Biochemist: A methionine beside a pair of cysteines marks this site on the heavy metal-associated domain protein from Amedibacillus dolichus. The binder is an antibody Fv, numbered sequentially along each chain.

Target: MKTILHVKGMMCANCERRVAQALKEAVGVLQVEASAAKGQVCVEYDEASINEKQLQAIIEEVGYEVVE

Starting design: VH: EVQLLESGGGLVQPGGSLRLSCAASGFTIELIALSWVRQAPGKGLEWVSSISQFGTKAYYADSVKGRFTISRDNSKNTLYLQMNSLRAEDTAVYYCARLRAPMKEDKYGKAVWGQGTTVTVSS VL: QAVLTQPASLSASPGASASLTCTLRSGINVGDEQIYWYQQKPGSPPQYLLRYASDSNKQQGSGVPSRFSGSKDASANAGILLISGLQSEDEADYYCMILHDRLDVFGGGTKLTVL

Computed backbone of the complex, before any changes:
């Protein structure tokens, strides 16, 4: 399963790493690419283990806003 | 109401062990990063340990590595701190906490601290 | 050296403003950090106040009065908690915190006295 999340507040490479690392720690997350320039986080994940709402909650907890 | 409640503190001799519990109510701890923070009498806050949102990673202050183990049981909605080889300098109030608030607290919950449990390590 | 340095104490009058600093160690750029602030009143657990990374990335804790705000002073390499319109209940210990190298690191705390 693959999704692109639109994320506000990422300003630098440290922001990208912080988001990507938090998501990669989640069971069921296979790959993550965070782009501050695009304001996007692309996540490949196992839908049986984790859902998109949970991915959004992880991003929010590390200090970035998922926009709809 | 969202709460964290610590228990398991007490008086213990050096070299002893204690297991602290932190029961959550009003929210589920699954997928939430949780931490233990301690405060020695008259001193500031000292981070002790954190467990990641999914419990797959645990992090420890250098002062407790190898002696303390953080864990969680999602079915009991409870965080734990196993403290072994206790020393006098471990004497403190121990708080459990969700330290970092998400941007949208209304959707994802808020930062919260427990009331603390006192550990006294003394001969 | 300490990752975060806060002055041990600060005094200010009721109705005035207090500016509490949290200075980052050389080698850690305040511009790259999200600064978390906590308040602790005597006999009580700490409470989350706010987080500041930039004007476009900041968050006020639920129920925290708008007279509390965060900022940064890049030239001093410091996070700042501003408390305006000081009230007697603002007398407390204030801690900054950052997530540094996967560790949550607290400053030593500032005791604010309102007199």
């Amino acid at each position: 399963m693959k999704t692109i999340l639109h994320v506000k507040g990422m300003m630098c490479a440290n922001c990208e790493r912080r988001v990507a690392q938090a998501l990669k720690e989640a069971v069921g997350v296979l790959q993550v690419e965070a782009s501050a320039a695009k304001g996007q986080v692309c996540v490949e994940y196992d839908e049986a283990s984790i859902n998109e709402k949970q991915l959004q909650a992880i991003i929010e907890e590390v200090g970035y806003e998922v926009v709809e | 109401e969202v709460q964290l409640l610590e228990s398991g503190g007490g008086l213990v001799q050096p070299g002893g062990s204690l297991r602290l519990s932190c029961a959550a109510s009003g929210f589920t701890i699954e997928l939430i990063a949780l931490s233990w923070v301690r405060q020695a009498p008259g001193k500031g806050l000292e981070w002790v340990s954190s467990i990641s949102q999914f419990g797959t990673k645990a992090y420890y202050a250098d002062s407790v590595k190898g002696r303390f183990t953080i864990s969680r049981d999602n079915s009991k909605n409870t965080l734990y701190l196993q403290m072994n080889s206790l020393r006098a300098e471990d004497t403190a109030v121990y708080y459990c906490a969700r330290l970092r608030a998400p941007m949208k607290e209304d959707k994802y919950g808020k930062a919260v601290w427990g009331q603390g449990t006192t550990v006294t390590v003394s001969s | 050296q300490a990752v975060l340095t806060q002055p041990a104490s600060l005094s200010a009058s009721p109705g005035a403003s207090a500016s509490l600093t949290c200075t980052l160690r050389s080698g850690i750029n305040v511009g790259d950090e999200q600064i978390y602030w906590y308040q602790q009143k005597p006999g009580s657990p700490p409470q989350y106040l706010l987080r500041y990374a930039s004007d476009s990335n900041k968050q006020q804790g639920s129920g925290v009065p708008s007279r509390f705000s965060g900022s940064k002073d890049a030239s001093a390499n410091a996070g700042i908690l501003l408390i305006s319109g000081l009230q007697s209940e603002d007398e407390a210990d204030y801690y900054c915190m950052i997530l540094h190298d996967r560790l949550d690191v607290f400053g030593g705390g500032t005791k604010l006295t309102v007199l």

Structural biologist: All structures and binding effects here are computed, not measured. Residues without a heavy-chain or light-chain label are the target's.

Biochemist: Heavy-chain Phe54 rests against Ala26, Ile50 and Ile58; heavy-chain Lys104 bonds to Glu60 and Val66. Does heavy-chain F54P+K104R improve affinity?

Structural biologist: No, predicted affinity is about equal, so the start remains the current lead. Proline only grazes Val27, while arginine keeps lysine's bonds and reaches Glu65, perhaps compensating.

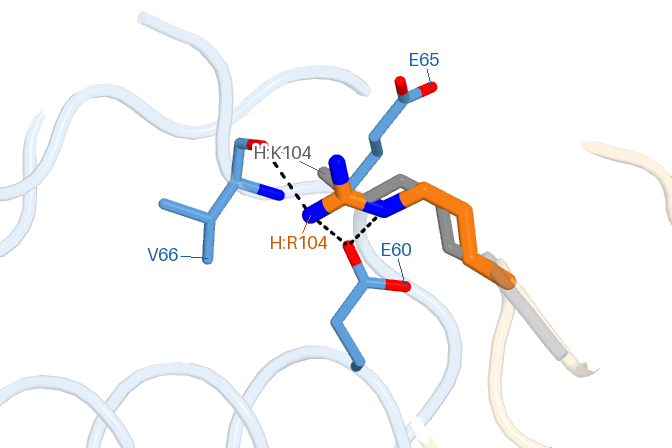
Heavy-chain K104R, old side chain gray and new orange, with target Glu60, Glu65 and Val66 in blue. These views use one predicted model apiece and draw its polar contacts as dashes; the text counts only contacts that most of the models share.

Biochemist: Heavy-chain F54Y+R100Y replaces that phenylalanine and an arginine grazing Glu61. True or false: it binds less tightly?

Structural biologist: True, far less tightly by prediction. No reliable pose emerges, so contacts cannot explain it.

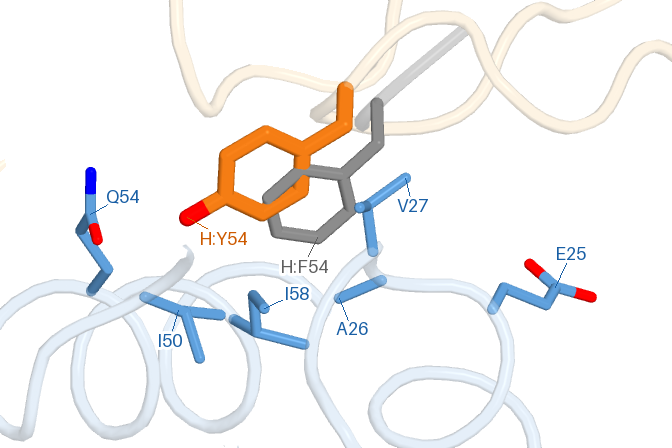
Heavy-chain F54Y with Ala26, Ile50 and Ile58.

Biochemist: Light-chain Ala53 has no stable contact. Is light-chain A53L enhancing, neutral or detrimental?

Structural biologist: Enhancing, as modelled; it becomes the current lead. Leucine brushes Gly9, Cys15 and Tyr64, possibly filling spare space, while the heavy chain gains polar contacts.

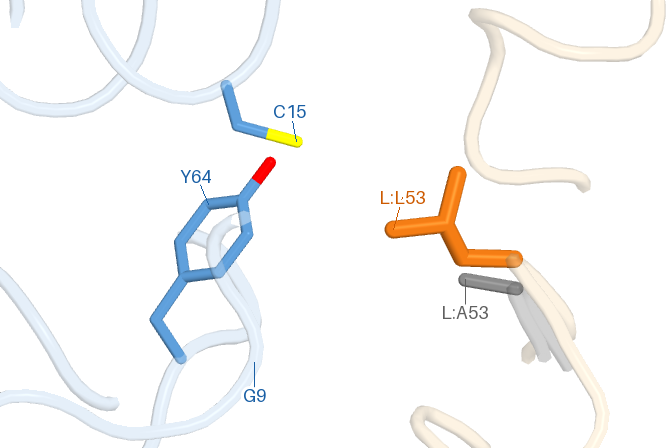
Light-chain A53L with Gly9, Cys15 and Tyr64.

Biochemist: Heavy-chain Gln53 hydrogen-bonds to Ala57 and Glu61, light-chain Gln34 to Val62 and Tyr64. Does heavy-chain Q53Y + light-chain Q34K improve affinity?

Structural biologist: No, predicted affinity is poorer. Tyrosine bonds to Ala22's backbone instead. Lysine keeps glutamine's bonds but approaches the positive Arg18, so repulsion may contribute.

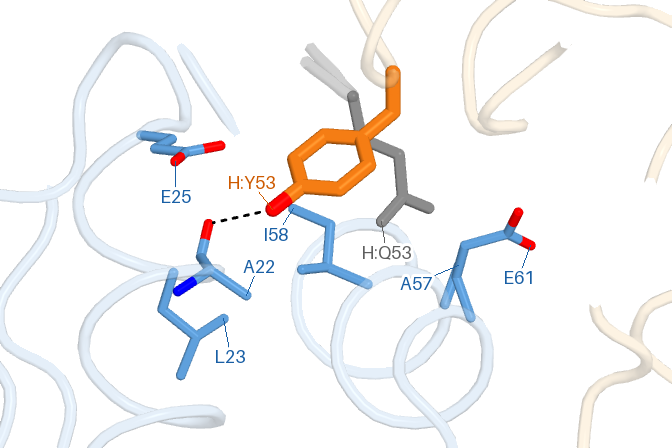
Heavy-chain Q53Y with Ala22, Ala57 and Glu61.

Biochemist: Heavy-chain Thr56 lacks a steady partner; light-chain Asn57 bonds to the Gly9 and Gly63 backbones. True or false: heavy-chain T56N + light-chain N57F weakens binding?

Structural biologist: False; predicted binding tightens, and both carry forward. The new asparagine skims Glu25, while phenylalanine lies against Lys8, Gly9, Tyr64 and Glu65. That broad packing may help, though neither substitution is isolated.

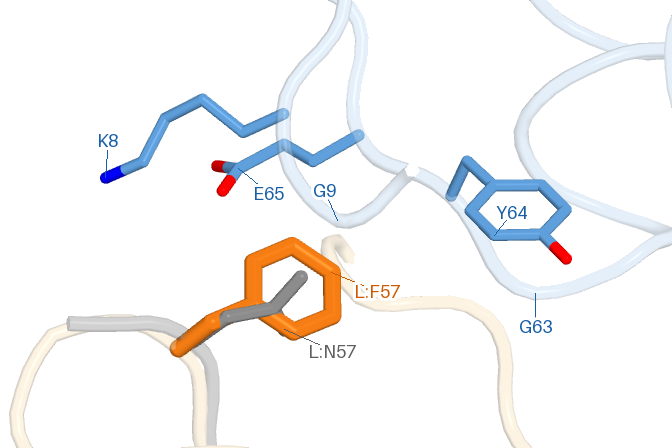
Light-chain N57F with Lys8, Gly9 and Tyr64, the old binder overlaid on the new pose.

Biochemist: Heavy-chain Ser52 grazes Glu25, and light-chain Ser56 grazes Lys8. How would you classify heavy-chain S52N + light-chain S56E?

Structural biologist: Enhancing in the predictions; both are kept. Asparagine still only grazes Glu25 and glutamate has no lasting contact. The benefit may be indirect, since heavy-chain Arg100 gains a bond to Glu61's backbone.

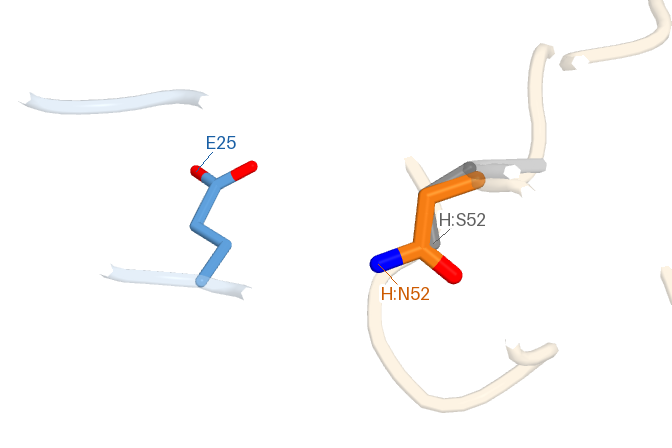
Heavy-chain S52N with Glu25, the old binder overlaid on the new pose.

Biochemist: Heavy-chain Lys57 leans on Glu25. Does heavy-chain K57R beat the current lead?

Structural biologist: No, computed affinity is about equal. Arginine offers the same charge and contact, which probably explains the tie.

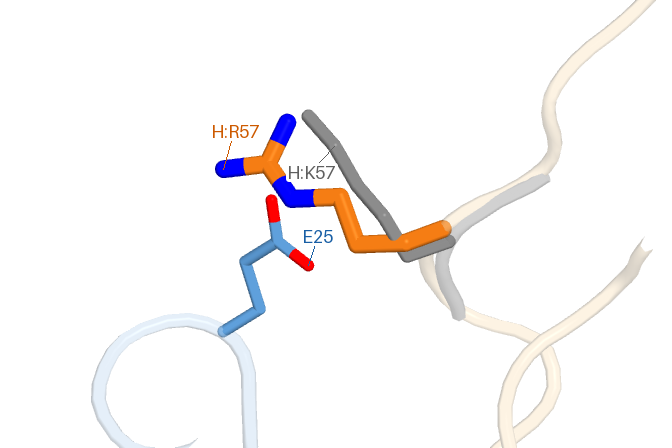
Heavy-chain K57R with Glu25.

Biochemist: Heavy-chain Leu31 touches Gln54 and Ala57; light-chain Leu53 touches Gly9 and Met11. True or false: heavy-chain L31N + light-chain L53I binds less tightly?

Structural biologist: True, as modelled. Asparagine merely brushes Glu61, and isoleucine retains only Met11. Lost nonpolar packing is a plausible cause.

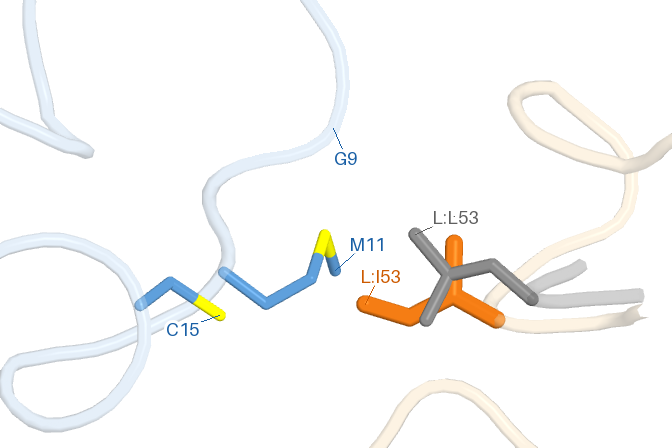
Light-chain L53I with Gly9, Met11 and Cys15.

Biochemist: Heavy-chain Gln53 now skims Ala57, Ile58 and Glu61. Light-chain Leu99 contacts Val62 and Arg18, bonding to the latter through its backbone. How does heavy-chain Q53Y + light-chain L99W rate?

Structural biologist: Detrimental to predicted affinity. Tyrosine again bonds to Ala22, and tryptophan keeps only Val62. Losing the Arg18 bond, and that of heavy-chain Arg100 to Glu61, may matter.

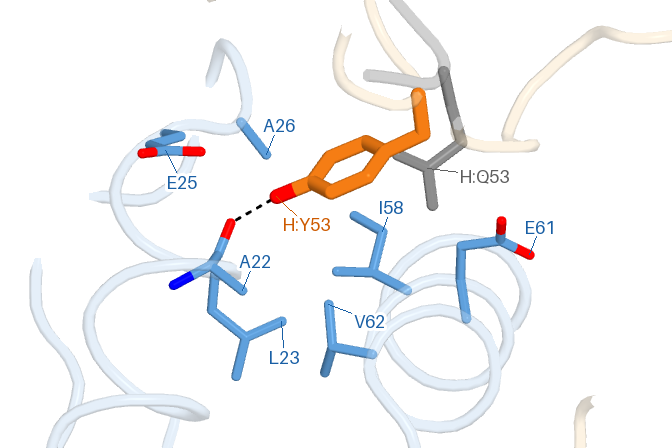
Heavy-chain Q53Y with Ala22, Ile58 and Glu61.

Biochemist: Heavy-chain Ala33's backbone bonds to Glu61, and light-chain Leu53 covers Gly9 and Met11. Does heavy-chain A33G + light-chain L53D improve affinity?

Structural biologist: No, expected affinity is similar. Glycine preserves the bond, which needs no side chain. Aspartate just brushes Gly63, but new contacts elsewhere may compensate.

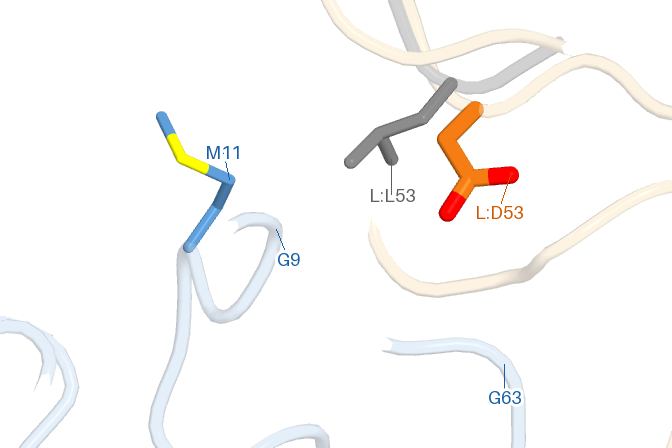
Light-chain L53D with Gly9, Met11 and Gly63.

Biochemist: Heavy-chain Phe54 meets Ala26 and Ile58; light-chain Arg51, in the framework, bonds to Gly63's backbone. True or false: heavy-chain F54L + light-chain R51K loosens binding?

Structural biologist: False; this variant is predicted to bind more tightly and becomes the current lead. Leucine settles against Ala26 and Val27, while lysine skims Glu60 and Gly63. Smaller side chains may let their neighbours pack better, but their effects cannot be separated.

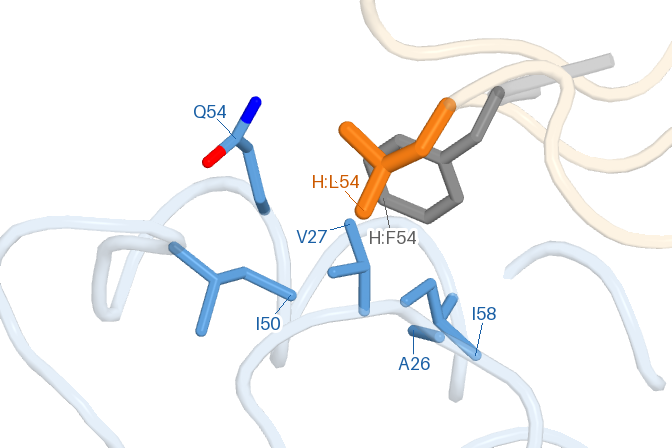
Heavy-chain F54L with Ala26, Val27 and Ile58.

Biochemist: Heavy-chain Ala101 grazes Glu60; light-chain Asp101 has no regular partner. How would you classify heavy-chain A101L + light-chain D101L?

Structural biologist: Neutral, by prediction. Neither leucine adds a contact, suggesting that the extra nonpolar surface goes unused.

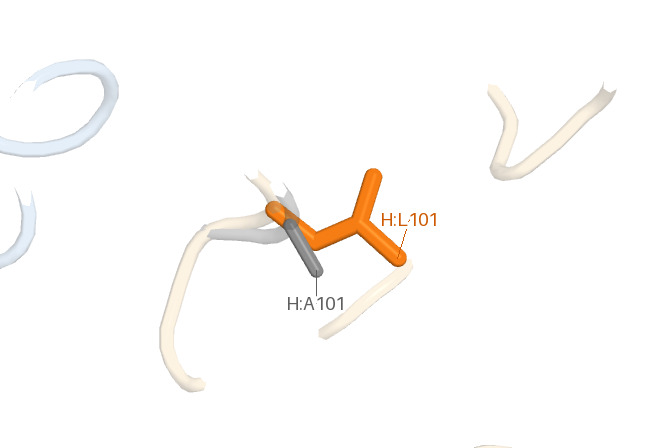
Heavy-chain A101L, with no target residue near enough to draw.

Biochemist: Heavy-chain Tyr108 contacts Gln56, Ala57 and Glu60. Light-chain Arg102 touches Gln21 and Ala22 and salt-bridges Glu25. Does heavy-chain Y108H + light-chain R102T raise affinity?

Structural biologist: No, modelled affinity is about equal. Histidine retains only Glu60 and threonine only Gln21. New heavy-chain hydrogen bonds to Ala57 and Glu61 may offset the losses.

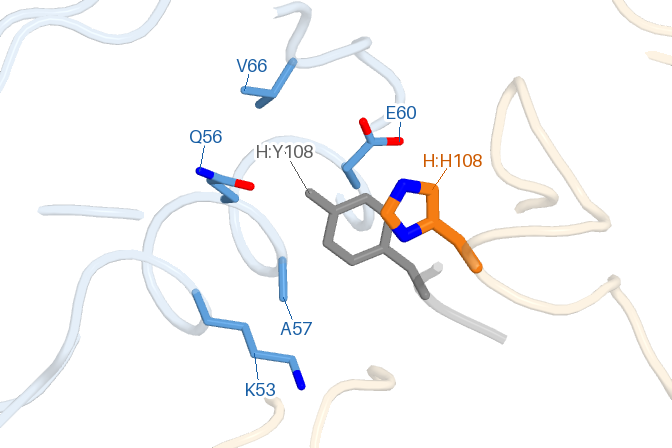
Heavy-chain Y108H with Gln56, Ala57 and Glu60.

Biochemist: Light-chain L53K+R102G replaces the leucine on Gly9 and Met11 and that same arginine. True or false: binding weakens?

Structural biologist: False; predicted binding is roughly equal. Lysine keeps Met11 and bonds to Gly9's backbone. Glycine makes no stable contact, suggesting the arginine's salt bridge is dispensable.

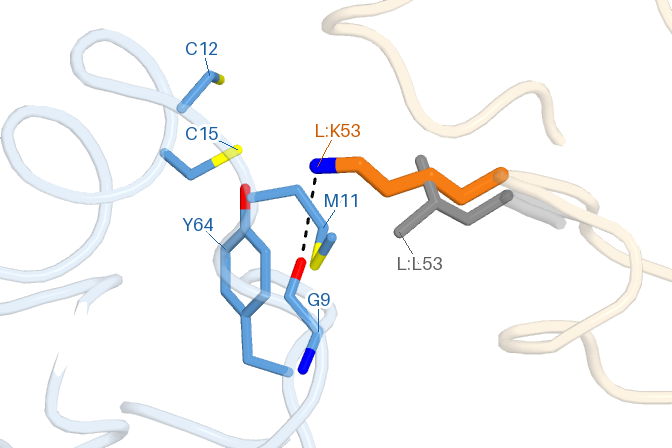
Light-chain L53K with Gly9 and Met11.

Biochemist: Heavy-chain Leu54 sits on Ala26 and Val27; light-chain Lys51 skims Glu60 and Gly63. How does heavy-chain L54I + light-chain K51L rate?

Structural biologist: Strongly detrimental, as computed. Isoleucine shifts to Ile58, the new leucine finds no partner, and heavy-chain contacts with Gln56 and Ala57 are lost. Altered branching or the missing charge near Glu60 could be responsible.

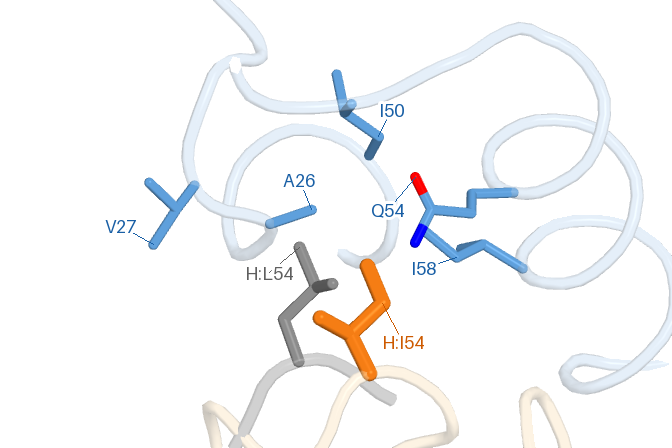
Heavy-chain L54I with Ala26, Val27 and Ile58.

Biochemist: Heavy-chain Gln53 now rests on Ile58, and heavy-chain Asn56 bonds to Glu25's backbone. Does heavy-chain Q53S+N56L improve affinity?

Structural biologist: No, predicted affinity is poorer. Serine scarcely reaches Ile58 or Glu61, and leucine trades the bond for contact with Val27, perhaps displacing heavy-chain Leu54 from it.

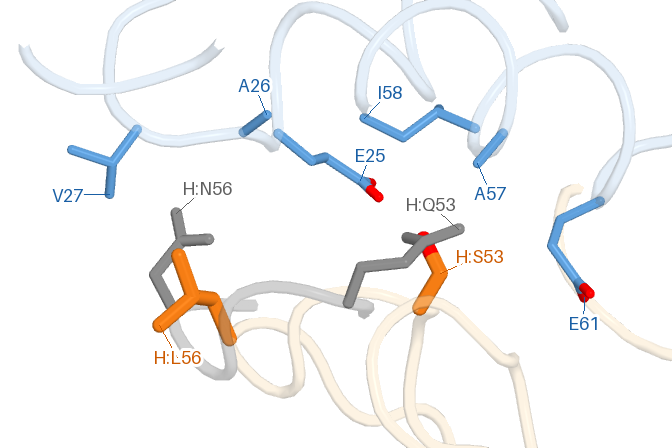
Heavy-chain Q53S+N56L with Glu25, Val27 and Ile58.

Biochemist: Heavy-chain Ala33 abuts Glu61; heavy-chain Met103 touches Glu65 and makes a backbone bond to Glu60. True or false: heavy-chain A33R+M103L binds less tightly?

Structural biologist: True, far less tightly by prediction. Arginine only brushes Glu61 despite their opposite charges, and leucine keeps Glu65 without the Glu60 bond. Arginine may be too bulky here, though it is not varied alone.

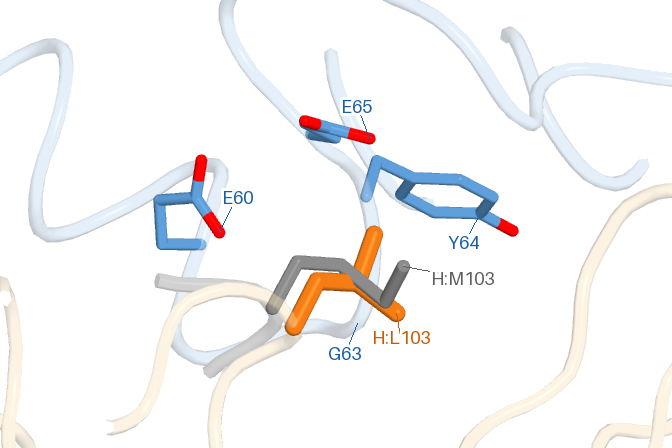
Heavy-chain M103L with Glu60 and Glu65.

Biochemist: Which variant ranks highest overall?

Structural biologist: The one carrying heavy-chain S52N+F54L+T56N and light-chain R51K+A53L+S56E+N57F. It is predicted to bind far better than the start, with a confidently modelled interface.

Its sequence: VH: EVQLLESGGGLVQPGGSLRLSCAASGFTIELIALSWVRQAPGKGLEWVSSINQLGNKAYYADSVKGRFTISRDNSKNTLYLQMNSLRAEDTAVYYCARLRAPMKEDKYGKAVWGQGTTVTVSS VL: QAVLTQPASLSASPGASASLTCTLRSGINVGDEQIYWYQQKPGSPPQYLLKYLSDEFKQQGSGVPSRFSGSKDASANAGILLISGLQSEDEADYYCMILHDRLDVFGGGTKLTVL

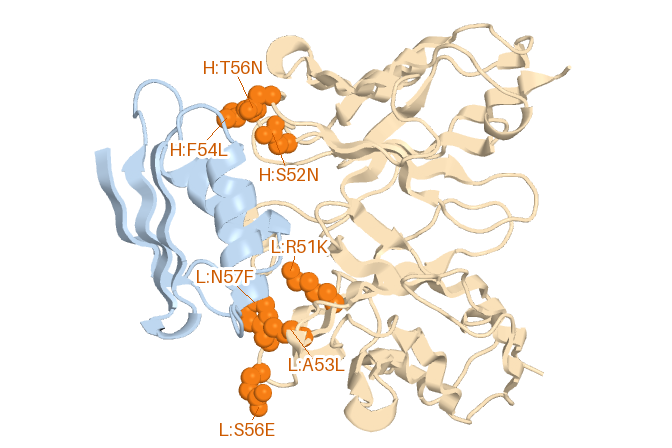
The whole final complex, target pale blue and binder pale orange, with side chains that differ from the start as orange spheres.

Biochemist: So what does this target want from a binder?

Structural biologist: The predictions favor positive charge facing its acidic patch: heavy-chain Arg98 and Arg100 at Glu61, and heavy-chain Lys104 at Glu65, where arginine also seems acceptable. Around that they favor nonpolar packing, with heavy-chain Leu31 on Gln54 and Ala57, heavy-chain Leu54 on Ala26 and Val27, light-chain Phe57 across Gly9 and Tyr64, and light-chain Leu99 on Arg18 and Val62. Medium-sized polar side chains appear to suit heavy-chain positions 53 and 56.

Leucine beats alanine at light-chain 53, although variants with charged residues there hold level, and light-chain 102 looks tolerant.

The cautions come from paired substitutions, so they are tentative. In the heavy chain, the predictions disfavor asparagine at 31, arginine at 33, tyrosine or serine at 53, tyrosine or isoleucine at 54, and tyrosine at 100. In the light chain, they disfavor losing the positive charge at 51, tryptophan at 99, and lysine at 34, close to the target's Arg18.